Scientist: The target is a hemerythrin-like domain-containing protein from Flavobacteriaceae. Where does the binder, a 68-residue minibinder, sit on it?

Colleague: On a mostly helical surface, with a loop near the target's N-terminus alongside. Every structure and outcome we discuss is computed, with no affinity measured.

Scientist: Here is the target sequence: MKNEPIKRHTALQNLSREHHYILVFALRLQKGIAKKTELKPMQDYCNWFWETYLQTHFRLEEENLFVLLNPEHELIQRAKQEHLELISHFEKTFKTEANLTQLYQLLQKHIRFEERILFNYLQTHTSEDQLEAFQKSHRKQQFCGHWSHAFWK

The starting binder is: QSEAEELWDELWDLYWEAFDYPDELFEYMFELFAELEDFEFDSEEEMEEALEEFIEKMEALLEEYDEQ

This is the structural model for those sequences.
Amino acid sequence: MKNEPIKRHTALQNLSREHHYILVFALRLQKGIAKKTELKPMQDYCNWFWETYLQTHFRLEEENLFVLLNPEHELIQRAKQEHLELISHFEKTFKTEANLTQLYQLLQKHIRFEERILFNYLQTHTSEDQLEAFQKSHRKQQFCGHWSHAFWK
Amino acid sequence: QSEAEELWDELWDLYWEAFDYPDELFEYMFELFAELEDFEFDSEEEMEEALEEFIEKMEALLEEYDEQ
Repeated sequence: MKNEPIKRHTALQNLSREHHYILVFALRLQKGIAKKTELKPMQDYCNWFWETYLQTHFRLEEENLFVLLNPEHELIQRAKQEHLELISHFEKTFKTEANLTQLYQLLQKHIRFEERILFNYLQTHTSEDQLEAFQKSHRKQQFCGHWSHAFWK
Repeated sequence: QSEAEELWDELWDLYWEAFDYPDELFEYMFELFAELEDFEFDSEEEMEEALEEFIEKMEALLEEYDEQ
């Protein structure tokens, strides 16, 4: 019988699984940059991922999850500030290699903050009724890990 | 629940556990987990074998670190 790992509350597991795919995206940019890959494929992948998945992920967090805590809570303020910073990077029309580097680093740091601090805090400082209501209102996204130009390989 | 679903649940539990480790170890374990996104499986049985192999690799990394 395996030792039980630290359990992510069931209501948070779908967003937490989305965090995995977001980290895969960040790693792919990291590998592409390390291999000195052409910029255009990474820009296209970045724009596609933002438009298709990540924008919606941030919106769901701010509209449905973060509202479970006081809006002035320091963790909520930090999460929202990090979202604003990331949005500004993703919405740049032309992304240089330096911009892509900063983007994946900020994204990795943000996801680690959400998993290690914010989500751990949320699951212990909200009621079960709040978490169940959130779970019922949360629409699962289907992240696709496939991108036709695998520049990170 | 199918065997593949049980293996994915186990992998997710390891993923969540890895956040408790230092960033360098997390990044390495995460790279192993991320390799699954690039695999193409010919069958459910091939997927299950790959999942078992990745789980073993991740568990071994955690064990080596904990033994330090």

That is our first working design. What does F19->M do, in the binder's first helix?

Colleague: Predicted affinity is about the same, so F19 stays. Methionine keeps the packing against target E115 and the backbone hydrogen bond to R116, though it stops packing against R116. The ring seems dispensable here.

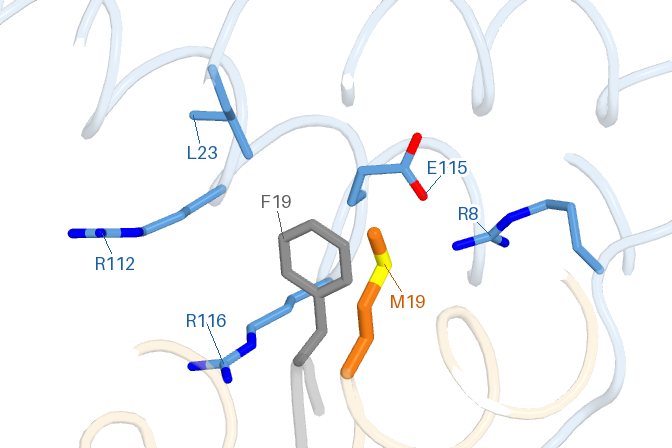
F19->M near target E115 and R116, with the old side chain gray, the new one orange and target residues blue. In every panel, a dashed line is a polar contact in that particular model; some don't hold up in repeat predictions, and the text doesn't count them.

Scientist: And Y21->H, in the binder loop after that helix?

Colleague: Predicted affinity hardly moves, and we keep tyrosine. Both residues hydrogen-bond to target R116 through the backbone, which a new side chain can leave intact.

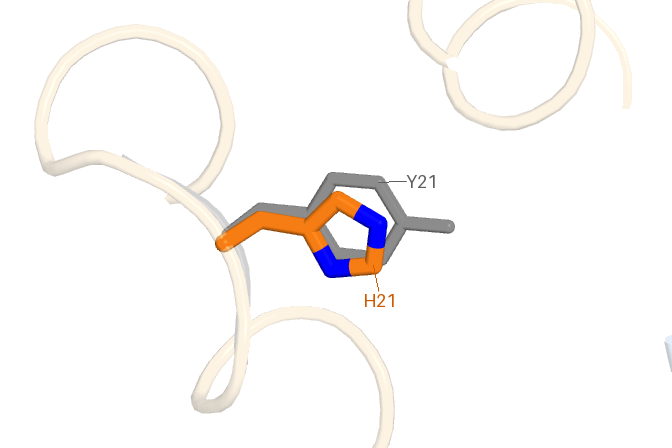
Y21->H, with the old binder laid onto the new pose and no target residue close enough to draw.

Scientist: What about D23->N, in the second helix?

Colleague: Predicted affinity falls, so D23 remains. Its salt bridge to target R116 becomes a neutral hydrogen bond. The two side chains have similar shapes, which suggests that the negative charge matters.

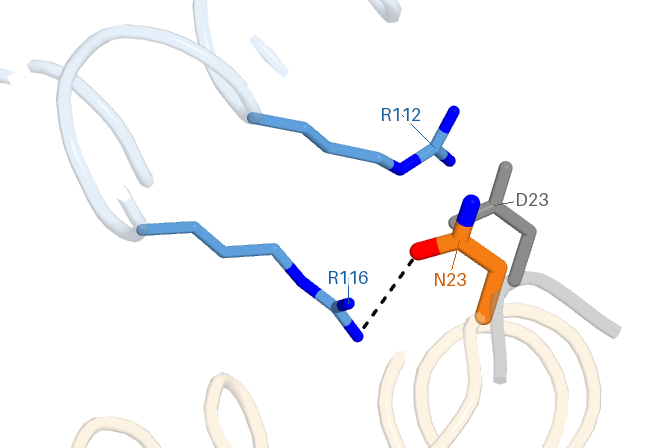
D23->N beside target R112 and R116.

Scientist: How does I55->Q fare, in the third helix?

Colleague: Predicted affinity is essentially unchanged, and the swap is left out. Neither residue touches the target consistently. Binder D38 loses its salt bridge to target R28, at no evident cost.

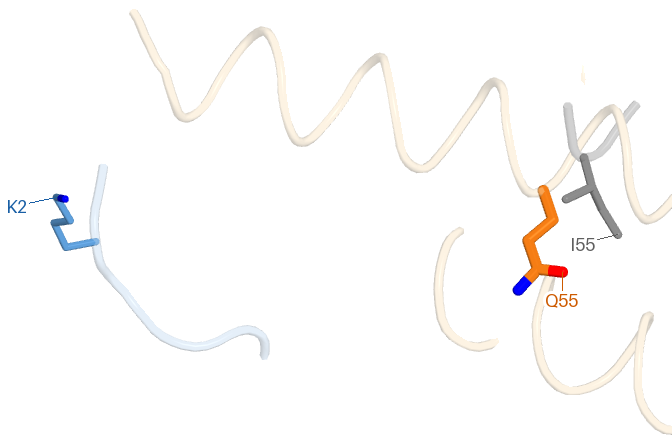
I55->Q, with target K2 drawn.

Scientist: Back in the second helix, F30->M?

Colleague: Predicted affinity holds level, so F30 stays. Methionine still covers the target's hydrophobic L23, V24 and L27 but no longer meets H20. Binder A34 now touches V24, and binder E31 pairs with target K31, perhaps compensating.

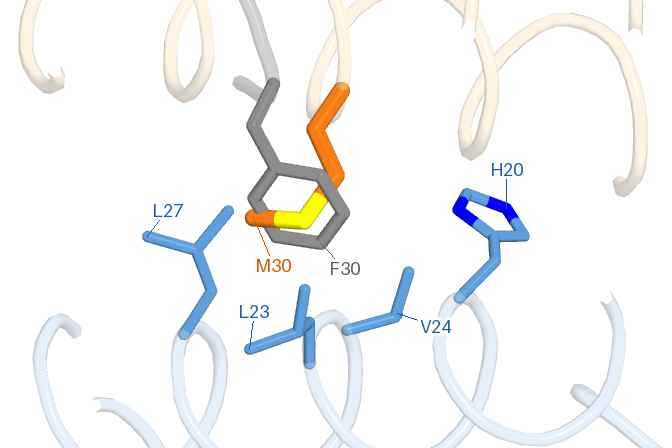
F30->M against target H20, L23, V24 and L27.

Scientist: What happens with Y15->G + D23->R?

Colleague: Predicted affinity falls sharply, and we drop both. No reliable pose emerges, so explanations are tentative. Glycine removes a first-helix ring that rested on target H20, while arginine puts a positive charge where aspartate paired with R116. Either could be responsible.

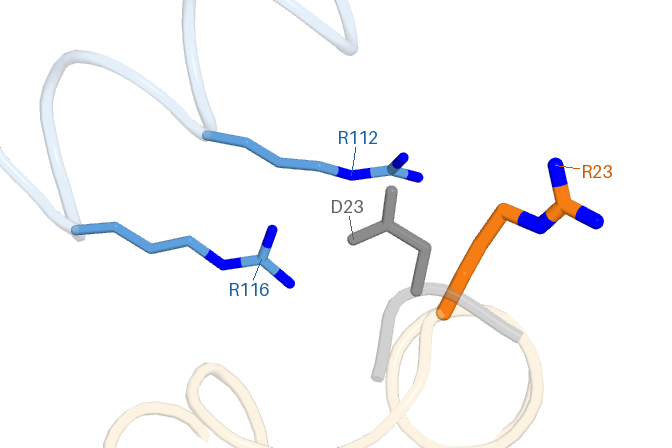
D23->R near target R112 and R116, with the variant laid onto the earlier design's pose.

Scientist: And F26->Y + E27->R, in the second helix?

Colleague: The pair is computed to be unfavorable and is set aside. Its placement is uncertain too. F26 lay against target L23, and E27 formed a salt bridge with R112. Charge repulsion is plausible, but so is a poorly accommodated hydroxyl.

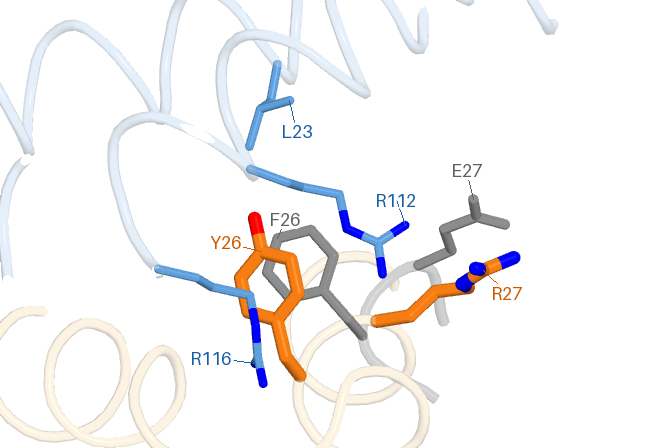
F26->Y + E27->R near target L23, R112 and R116.

Scientist: What does Y15->P do?

Colleague: This design is predicted to bind far more weakly, so Y15 stays. The model cannot place it with confidence. Proline removes the ring that met target H20 and, lacking a backbone amide hydrogen, may also disrupt the helix.

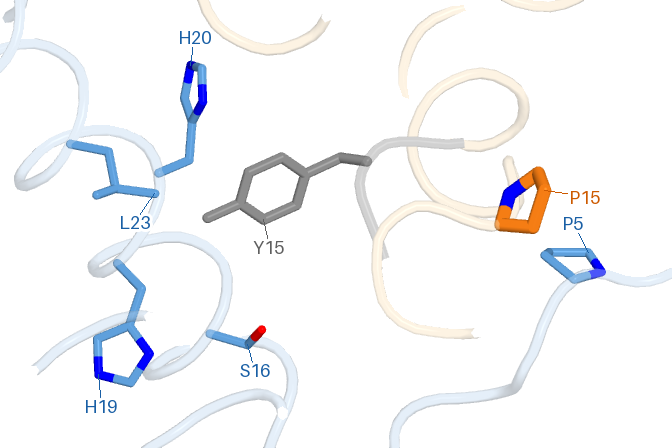
Y15->P near target H19, H20 and L23, with the variant laid onto the earlier design's pose.

Scientist: How about Y21->N?

Colleague: Predicted affinity is lower, and we retain tyrosine. There is no trustworthy pose, and the old backbone bond to target R116 doesn't explain the result. Since histidine is tolerated, a ring may help shape this binder loop.

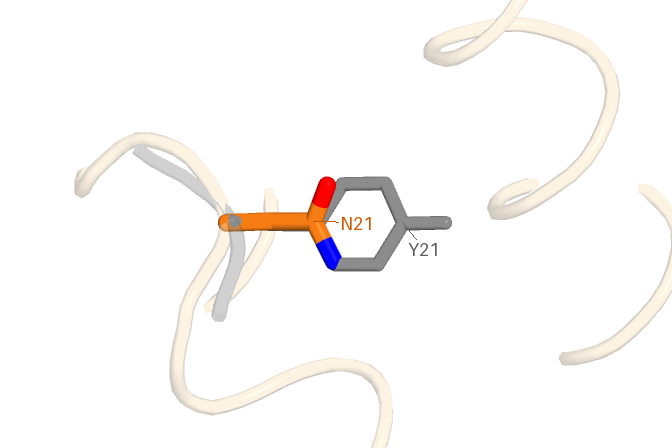
Y21->N laid onto the earlier design's pose, with no target residue close enough to draw.

Scientist: And D20->Q, at the end of the first helix?

Colleague: Predicted affinity rises, and Q20 enters the working design. Aspartate rested against target I6, whereas glutamine hydrogen-bonds to N120. Its longer, neutral side chain may better suit a spot near the target's acidic E115.

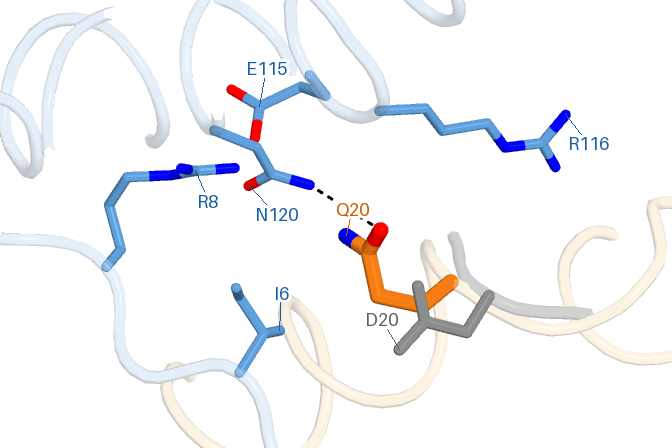
D20->Q among target I6, R8, E115, R116 and N120.

Scientist: On that background, what about Y15->T?

Colleague: Predicted affinity is far lower, so we keep Y15. In the working design, tyrosine both packs against target H20 and hydrogen-bonds to it. Threonine does too, but binder E37 loses its hydrogen bonds to target H20 and Y21. The large ring may support the surrounding interface in a way a small side chain cannot.

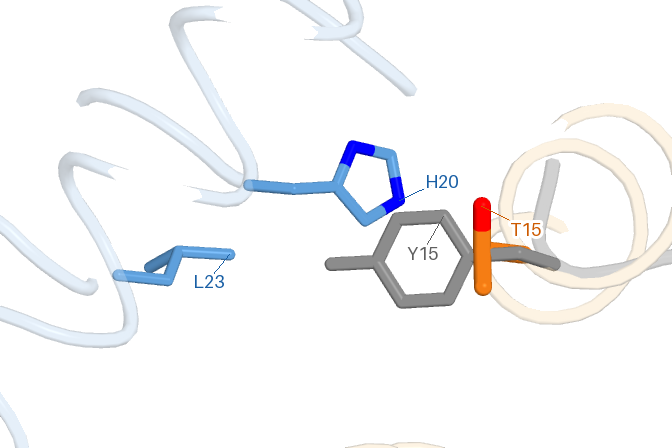
Y15->T beside target H20 and L23.

Scientist: What comes of D13->Q + F19->Y, both in the first helix?

Colleague: Predicted affinity rises greatly, and both join the working design. Binder position 13 trades a salt bridge with target K7 for a hydrogen bond to the backbone of R8. Y19 keeps phenylalanine's contacts with target L23, E115 and R116 but leaves R112. Glutamine may anchor the target's loop, though neither swap can be credited separately. The gain comes even though binder Q20 loses its bond to N120.

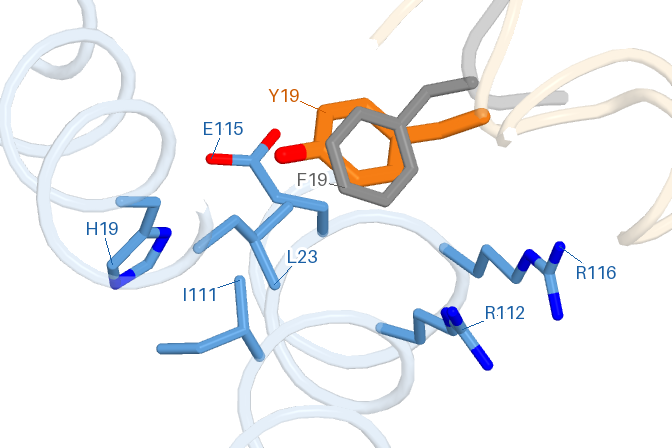
F19->Y near target L23, R112, E115 and R116.

Scientist: And F33->M, in the second helix?

Colleague: Predicted affinity stays about where it is, and F33 remains. Both side chains lie against target H20, so a flexible hydrophobic group appears to serve as well as a ring.

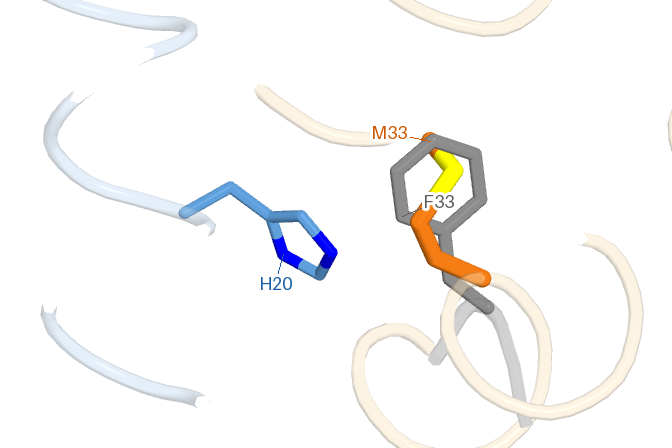
F33->M beside target H20.

Scientist: How does F26->Y + E31->W turn out?

Colleague: It is computed to be strongly unfavorable, and neither swap is kept. Y26 still meets target L23, and W31 packs against L27, which glutamate only grazed. Those contacts don't explain the loss. Both designs carrying Y26 fall, but each includes another swap.

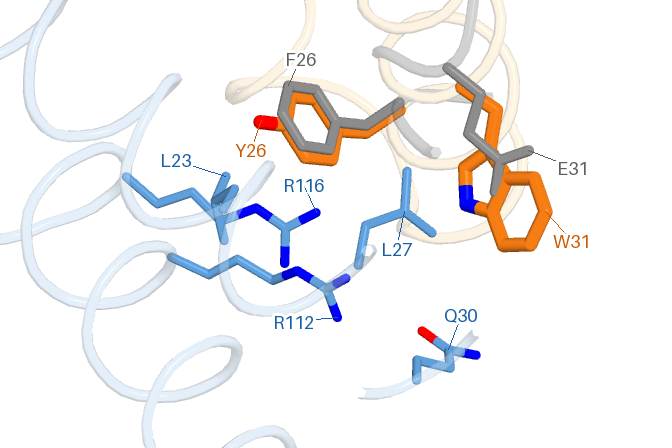
F26->Y + E31->W near target L23, L27, Q30 and R112.

Scientist: What about E37->T, further along that helix?

Colleague: Predicted affinity is higher, so T37 joins the working design. Threonine keeps the hydrogen bond to target H20 and gives up the one to target Y21, while packing against both. Binder D38 also gains a salt bridge to R28. A compact, neutral side chain may fit more snugly here.

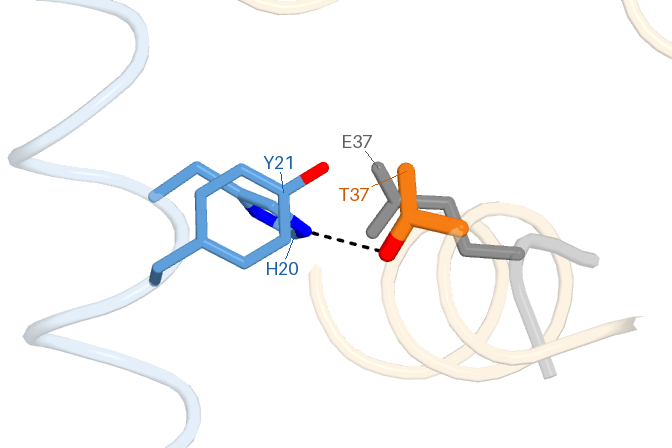
E37->T beside target H20 and Y21.

Scientist: And Y15->L + D42->E?

Colleague: That design is predicted to bind much more weakly, and both swaps are dropped. Leucine touches target H20 but cannot hydrogen-bond to it, and binder Q13 loses its bond to the backbone of R8. Position 42, in a binder loop, has no lasting target contact either way. That makes leucine the likelier cause, though threonine shows that a hydrogen bond at 15 is not enough.

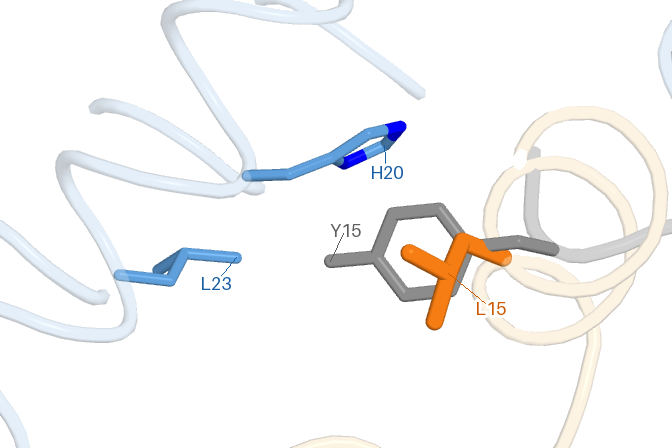
Y15->L beside target H20 and L23.

Scientist: What does W16->F + F26->L do?

Colleague: Predicted affinity falls, so the working design stands. In the first helix, F16 touches target R8, Q13, S16 and R17, as tryptophan did, but with a smaller ring. L26 contacts R112 instead of L23. Thinner packing at either position could account for it.

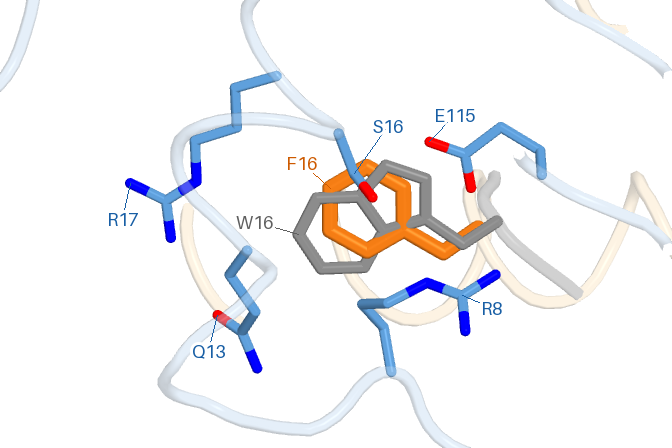
W16->F among target R8, Q13, S16, R17 and E115.

Scientist: Which design is best overall?

Colleague: The one with D13->Q + F19->Y + D20->Q + E37->T. Its predicted affinity is far higher than the starting design's, and its interface is modelled with confidence. Its sequence is: QSEAEELWDELWQLYWEAYQYPDELFEYMFELFAELTDFEFDSEEEMEEALEEFIEKMEALLEEYDEQ

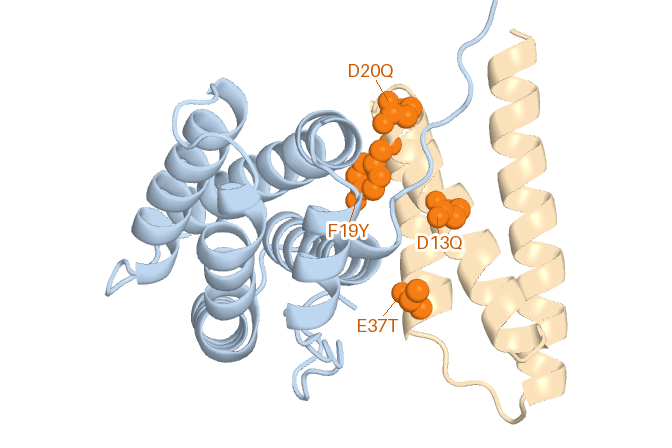
The final complex, with the target pale blue, the binder pale orange and side chains that differ from the start as orange spheres.

Scientist: So what does this target want from a binder?

Colleague: The predictions favor large hydrophobic side chains around target H20 and the L23, V24 and L27 patch. Binder Y15 looks especially sensitive, with W12, W16, F26, F30 and F33 supplying further packing. Methionine is tolerated at 19, 30 and 33.

They also favor acids facing target R112 and R116, clearly at binder 23 and less certainly at 27, and a ring at 21, whose backbone bonds to R116. Elsewhere, neutral polar residues do well: glutamine at 20, threonine at 37, and glutamine at 13 together with tyrosine at 19.

The predictions argue against shrinking Y15, removing the charge at 23 or placing asparagine at 21. Arginine facing the target's arginines and replacements for W16 or F26 also look risky, though that evidence comes only from paired swaps.